A lone tryptophan, set among the leucines and isoleucines of neighboring helices, is the most distinctive residue of our binding site. The target is the flagellar protein FliS from a Gammaproteobacteria bacterium, and the binder is a three-helix miniprotein of 64 residues. All structures and binding effects described here come from computation, and none has been measured.

Target sequence: MNTNVAANAYRSVKRASIAEGSTPHSLISQLYIGAIDSIAVLINADTQNTQLRTHHINKSVAIINELQASLHRPDEDEIAGNLFSLYAYIVDQLQLERKNDNNADLQACLSILNSLQGAWSEITIAESSQ

Starting binder: DLRDILERFSANPEEFRRALRSQLDRLENGDDDDDDEARRRVRRARRVVDAIDNGDDDFDFRRR

Predicted complex (target, then binder):
Amino acid sequence: MNTNVAANAYRSVKRASIAEGSTPHSLISQLYIGAIDSIAVLINADTQNTQLRTHHINKSVAIINELQASLHRPDEDEIAGNLFSLYAYIVDQLQLERKNDNNADLQACLSILNSLQGAWSEITIAESSQ
Amino acid sequence: DLRDILERFSANPEEFRRALRSQLDRLENGDDDDDDEARRRVRRARRVVDAIDNGDDDFDFRRR
């Protein structure tokens, strides 16, 4: 009895995951959101909580490195090169934060990432409508 | 340098959106010379996303 209902529900969830959770657009969106969330935790973290801070620095650096790695021809395409430079700036700030350097500007990192995520979200809306 | 980039994108949001669309097209479709690389980028991105979802410590393991 329940196997037919469960199989159909499983198929529907798996199909939705493939269409939404596994598309390149969705993967990049999740990277932006993950980095934003992780850096927000850093901003609010107690500076003495070394374990929490190290975890979120490592997490956000890994996410930004993957965003950089996803760029197509950043050494040849001016716009991709500009995006690469923005990501490099964010990594630099996170490494300053790792060293407890007061010059780290994590708010600037969030501002850049929120702008990128917002613009990234807009390109899906345009494509989906047609 | 960085400030110039940010100012250009802020002043020209449609240009910025087109650039992001071009990057998305390369991830979705690749081109004939880079198709295997586009697939590898997508696989790597998925592994990082899976690590985020799992609350995993594998982040140091995923350098590329």

At the outset, binder helix 1 lies against target N82, L86 and Y89. Helix 2 crosses the tryptophan, target W120, and its neighbors A119 and I123, while helix 3 runs along target L27, L31 and E66. Each mutant is made from, and compared with, the best design so far, which we call the incumbent. Mutations are always in the binder.

## Mutant 1

F to M at position 9, D to N at 25, R to I at 46 and D to E at 60 are together predicted to weaken binding. Binder F9 spreads over target I79, N82, L83 and L86, whereas methionine keeps only L86. Binder I46 reaches target L31 but cannot make arginine's hydrogen bond to the backbone of target S22. Positions 25 and 60 have no lasting contacts. Either loss could matter, and the whole binder also shifts. The starting design remains the incumbent.

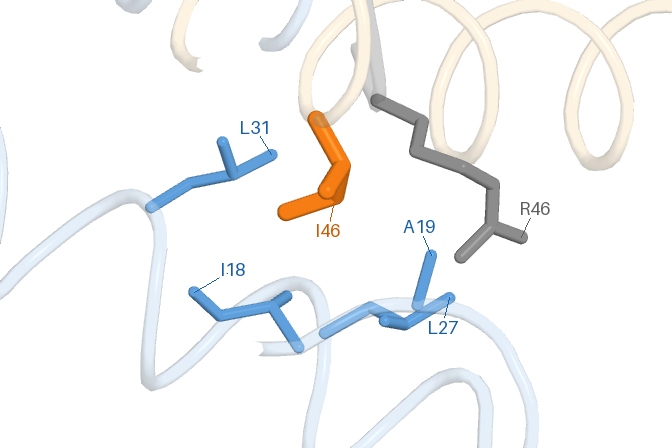
R to I at position 46 near target L27 and L31, with the old binder laid onto the new pose, the old side chain gray, the new one orange and target residues blue. Dashes in these pictures mark polar contacts in a single prediction; a bond that most other predictions lack is treated as absent in the text.

## Mutant 2

With R to E at position 41 and F to L at 59, computed binding is about unchanged. Binder R41 hydrogen-bonds to the backbone of target A69 and rests on S70, while glutamate only brushes them. Binder L59 grazes target A62. The arginine's hydrogen bond seems dispensable here, but neither mutation is kept.

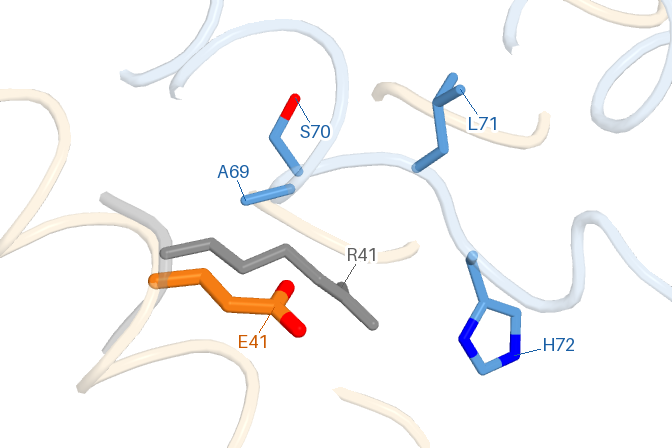
R to E at position 41, beside target A69, S70, L71 and H72.

## Mutant 3

F to I at position 16, alone, is expected to reduce affinity. The phenylalanine ring lies on target L116 and A119, but isoleucine hardly reaches L116. A shorter side chain that branches next to the backbone probably fills this hydrophobic space less well. The incumbent stands.

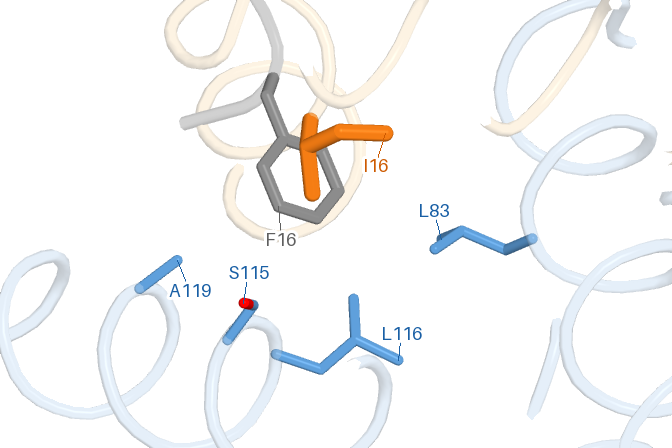
F to I at position 16, with target L83, S115, L116 and A119.

## Mutant 4

This mutant combines R to D at position 17, L to I at 20, R to Y at 26 and E to L at 28, and is expected to be a far weaker binder. In the incumbent, binder L20 nestles among target L83, A119, W120 and I123, while binder R17, R26 and E28 touch target I123, H72 and P24, respectively. The mutant cannot be placed reliably on the target, so there are no new contacts to interpret. It is dropped.

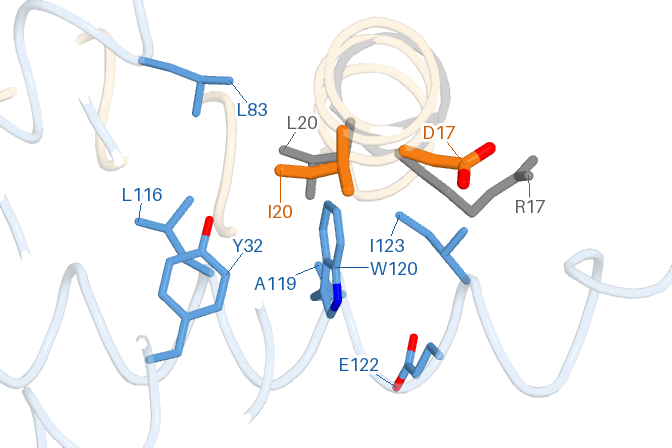
L to I at position 20 and R to D at 17, near target A119, W120, E122 and I123.

## Mutant 5

L to M at position 2, L to V at 20, D to G at 34 and D to L at 60 are computed to be highly unfavorable. Again no trustworthy complex emerges, and the incumbent stays. Binder D34 and D60 are loop residues without stable contacts, so suspicion falls on binder L2, which lies on target L86 and Y89, and on binder L20.

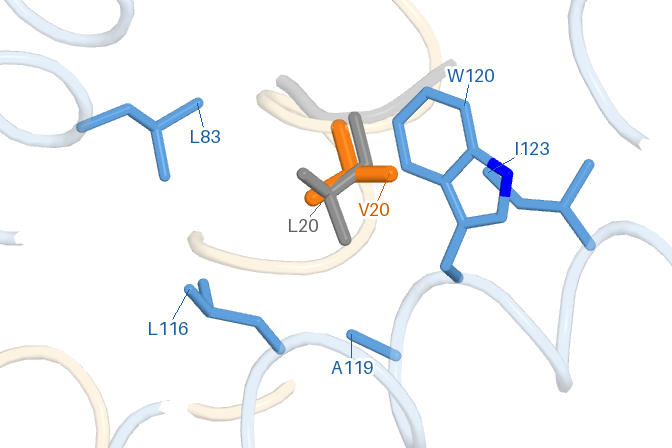
L to V at position 20, among target L83, A119, W120 and I123.

## Mutant 6

After A to Y at position 19 and F to E at 59, computed binding goes down. Binder A19 touches only target I79, and tyrosine adds D77, A80 and L83. Position 59 stays clear of the target. However, binder R8 loses its salt bridge to target E78, so fitting the large ring may cost something nearby. Broader contact does not guarantee a better prediction, and the pair is set aside.

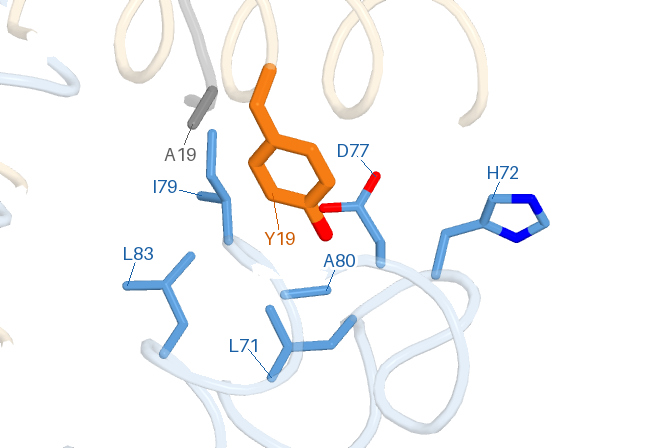
A to Y at position 19, with target D77, I79, A80 and L83.

## Mutant 7

Pairing L to V at position 20 with R to Q at 26 is predicted to weaken binding greatly. The incumbent, which is retained, sets L20 against target W120 and R26 against target H72; the mutant has no dependable bound arrangement. Valine is shorter than leucine and less suited to a helix, which may contribute.

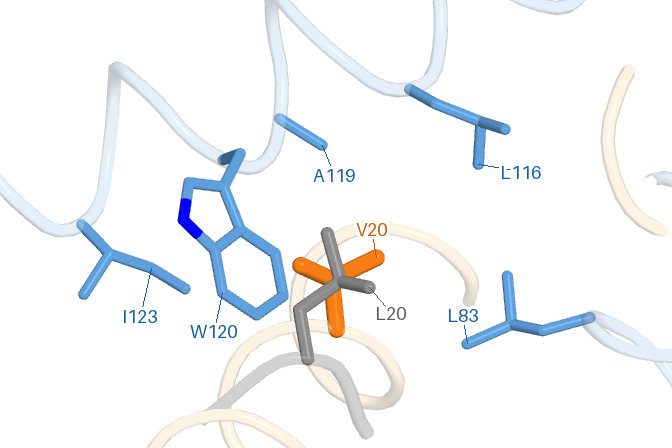
L to V at position 20, facing target L116, A119 and W120.

## Mutant 8

Here L to V at position 20 comes with D to Q at 31, R to Q at 46 and R to K at 62, and computed binding falls sharply. Binder R46 normally bonds to the backbone of target S22, whereas binder D31 and R62 make little or no contact. The new complex is too uncertain to read, and the mutant is discarded. Every mutant so far that cannot be placed alters position 20, which implicates it without isolating it.

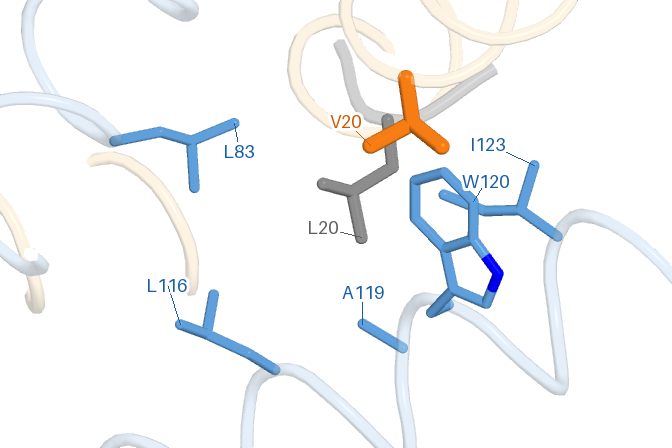
L to V at position 20, shown with target L83, W120 and I123.

## Mutant 9

L to P at position 2 with E to D at 15 is expected to enhance affinity. Proline keeps leucine's contact with target Y89 but gives up L86. Binder D15 loses a faint contact with target I79, which binder F16 now reaches. Proline is often tolerated at the start of a helix, but the contacts do not clearly explain the gain. Both mutations enter the new incumbent.

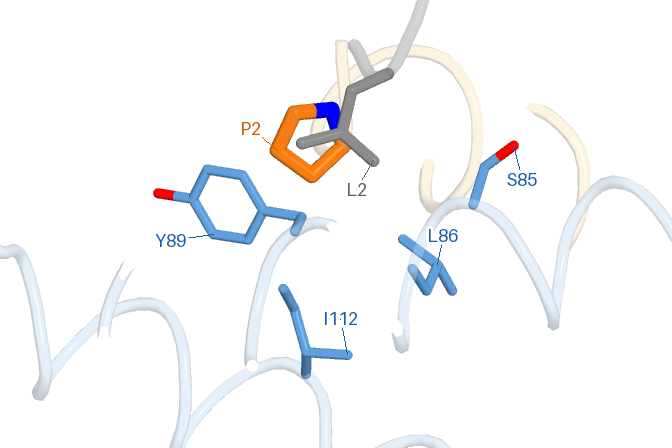
L to P at position 2, near target L86, Y89 and I112.

## Mutant 10

I to R at position 5 and D to Q at 57 are predicted to weaken binding severely. Like isoleucine, binder R5 lies on target N82 and L86, and it adds contact with S85 and a hydrogen bond to N82. Position 57 loses a glancing contact with target H55. These changes offer no obvious explanation, although a charge beside hydrophobic L86 may be costly. Neither mutation is carried forward.

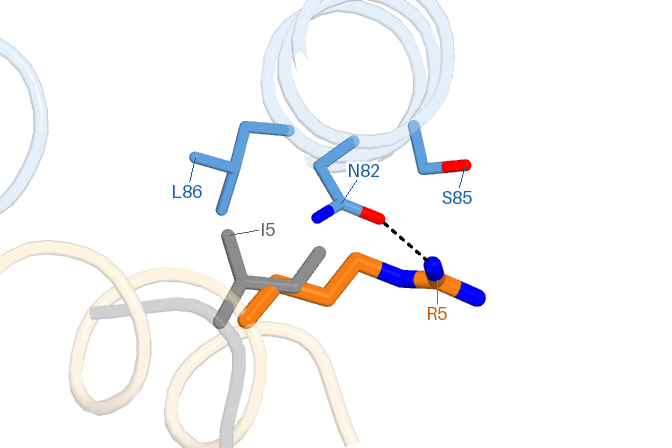
I to R at position 5, beside target N82, S85 and L86.

## Mutant 11

The single mutation V to L at position 48 is computed to be favorable. Both side chains touch target L31 and E66, but leucine meets A62 in place of I63. Its longer reach and stronger helix preference plausibly help. Farther away, binder F9 moves from target I79, N82 and L83 to S115 and A119, so the effect may not be purely local. This mutant becomes the incumbent.

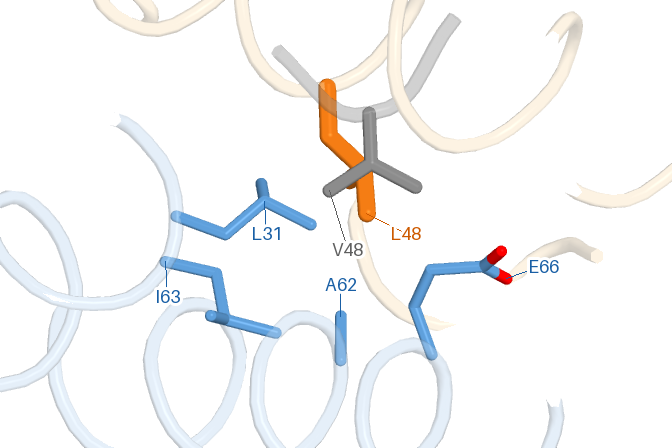
V to L at position 48, with target L31, A62, I63 and E66.

## Mutant 12

F to Y at position 16 plus L to I at 20 is expected to reduce affinity drastically. Binder F16 now sits on target I79, N82 and L83, and binder L20 on target L83, A119 and W120. The mutant yields no credible complex and is rejected. Burying a hydroxyl could hurt, as could moving the branch point at position 20.

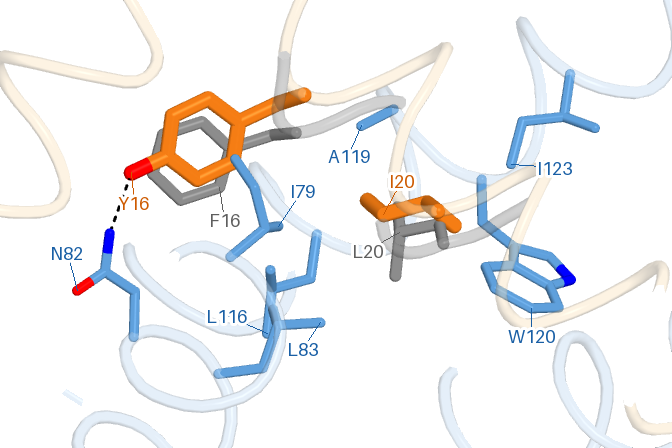
L to I at position 20 and F to Y at 16, among target I79, N82, L83, A119 and W120.

## Mutant 13

A to I at position 45 leaves predicted binding essentially level. Alanine touches target L27, and isoleucine extends to L31 and E66 as well. Among other adjustments, binder R26 loses hydrogen bonds to the backbone of target A69 and S70. Gains and losses may cancel, and alanine stays.

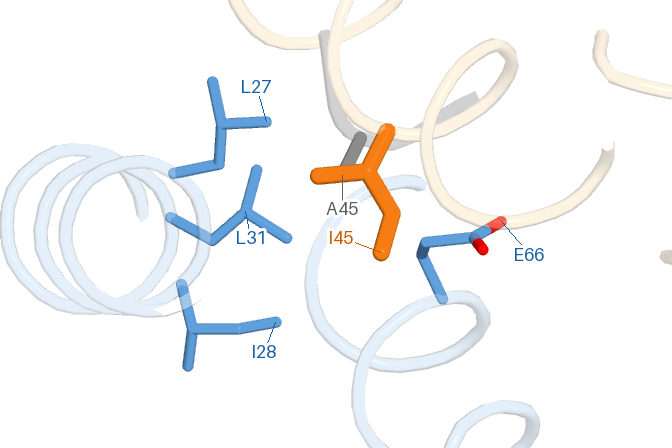
A to I at position 45, near target L27, L31 and E66.

## Mutant 14

L to E at position 20, by itself, is computed to be strongly unfavorable. Glutamate touches target W120 and I123 but loses leucine's hold on L83 and A119, and the salt bridge from binder R17 to target E122 breaks. This time position 20 is isolated. The likely penalty is taking a carboxylate out of water and into a nonpolar pocket. The incumbent holds.

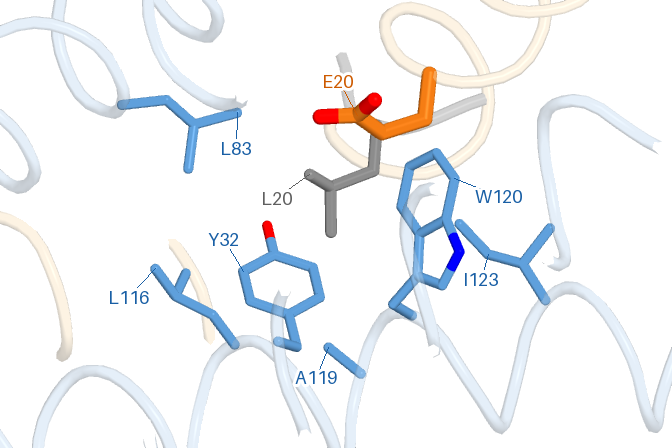
L to E at position 20, with target L83, A119, W120 and I123.

## Mutant 15

With F to L at position 16, R to K at 17, D to E at 53 and F to W at 61, the design is expected to be a stronger binder. Binder L16 settles on target L83 and A119, giving up I79 and N82, to which binder F9 returns. Binder K17 preserves the salt bridge to target E122 and adds contact with I123. Binder W61 covers target N58, K59 and A62, though no longer H55, and position 53 still only skims target Q30.

Positions 9 and 16 may now share their space better, with leucine reaching a surface that isoleucine missed in an earlier background. No single mutation can take the credit, and all four pass into the new incumbent.

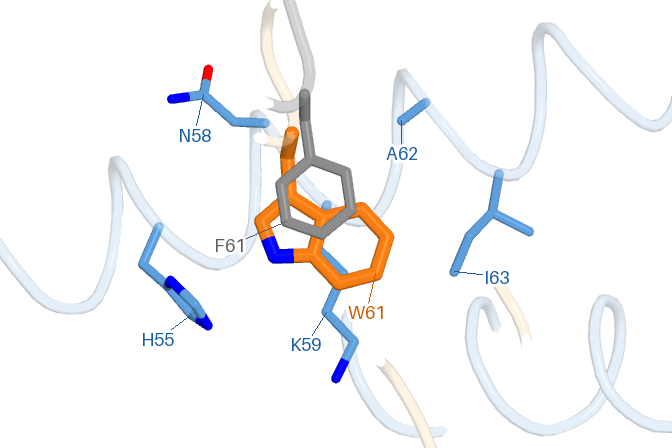
F to W at position 61, beside target H55, N58, K59 and A62.

## Mutant 16

L to F at position 24 sends computed binding far down. The ring keeps leucine's contacts with target P24, H25 and W120 but loses I123. Binder R18 also loses its salt bridge to target D77, and binder S22 its hydrogen bond to target H72. The extra bulk probably disturbs the seating of helix 2, and leucine is kept.

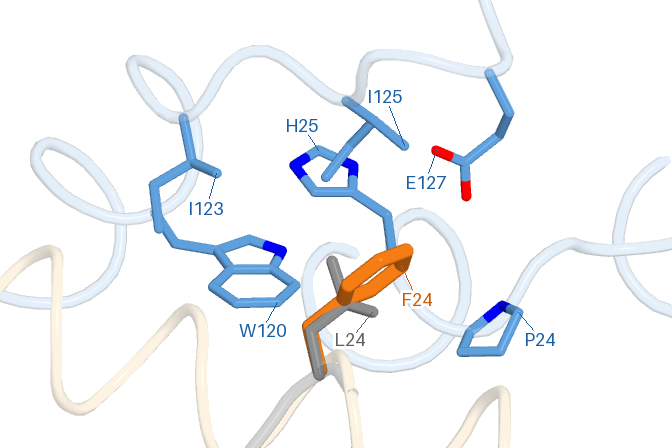
L to F at position 24, among target P24, H25, W120 and I123.

## Mutant 17

L to M at position 20 and L to H at 27 are predicted to weaken binding. Methionine stays on target A119 and W120, trading I123 for L116. Histidine retains target P24 and S70 but loses I28. A flexible, nonpolar methionine appears to preserve the binding arrangement, yet either it or the more polar histidine could carry the cost. The incumbent is unchanged.

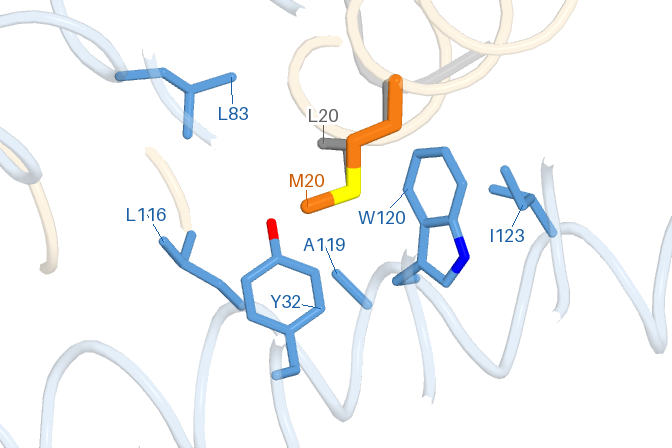
L to M at position 20, near target L116, A119, W120 and I123.

## Mutant 18

I to V at position 5 with V to I at 42 is computed to be roughly neutral. Binder V5 retains target N82 and L86, while binder I42 rests on target P24 and L27, which valine only grazes. Both sites seem to tolerate modest changes in aliphatic size. The pair is not adopted.

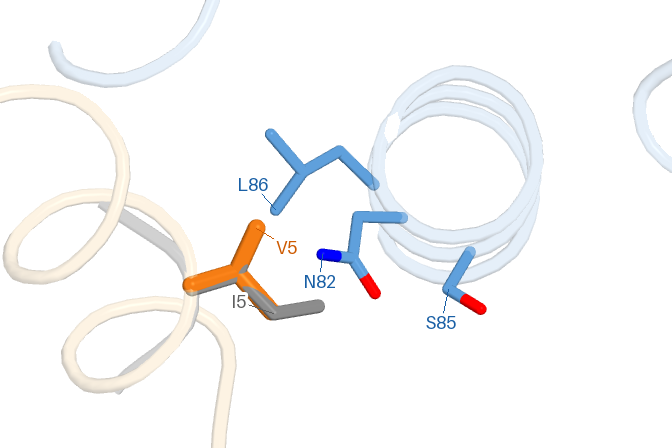
I to V at position 5, with target N82, S85 and L86.

## Mutant 19

L to V at position 6, R to K at 21, A to N at 45 and D to N at 56 are expected to reduce affinity. Binder V6 draws back from target I112, and binder K21 lacks arginine's salt bridge to target E127. Binder N56 loses both the hydrogen bond to target H55 and the salt bridge to K59, while binder N45 puts a polar amide against target L27 and L31. Any of these could contribute, and none is kept.

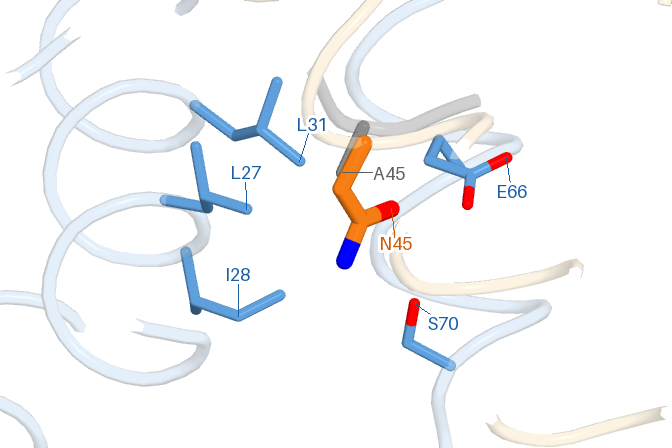
A to N at position 45, beside target L27, L31 and E66.

## What the target wants

The best design is mutant 15, which has a confidently modelled interface and is predicted to bind far more strongly than the start. Its new residues are P2, D15, L16, K17, L48, E53 and W61.

Final binder: DPRDILERFSANPEDLKRALRSQLDRLENGDDDDDDEARRRVRRARRLVDAIENGDDDFDWRRR

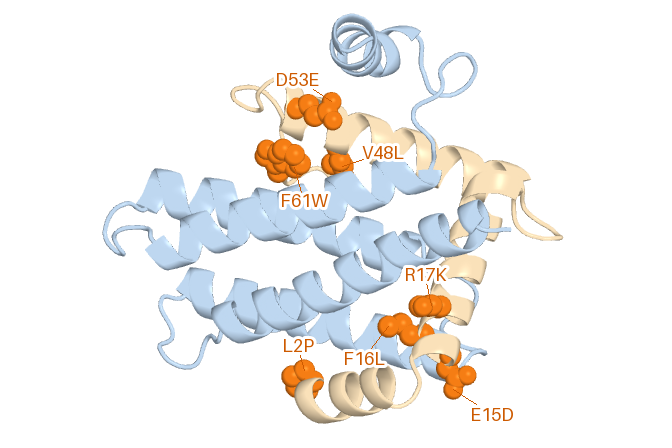
The final complex, with the target pale blue, the binder pale orange and side chains that differ from the start as orange spheres.

Above all, the predictions favor leucines at binder positions 20 and 24, against target W120 and I123. They disfavor glutamate at 20 and phenylalanine at 24, each tested alone. Every mutant with valine or isoleucine at 20 also fares very poorly, though always alongside other mutations.

Around target L83, L86 and A119, the favored combination is F9, L16 and a small A19 on the binder, with an aliphatic residue rather than arginine at position 5. Isoleucine at 16 is disfavored. On helix 3, the predictions prefer leucine to valine at 48, against target L31 and E66, while extra bulk at 42 or 45 brings no evident gain.

At the edges, the favored design lays W61 over target K59 and A62 and pairs opposite charges: binder R8, K17, R21 and D56 meet target E78, E122, E127 and K59, respectively. None of these is tested alone. Overall, the predictions favor keeping charges at the rim and filling the center with nonpolar side chains of closely matched shape.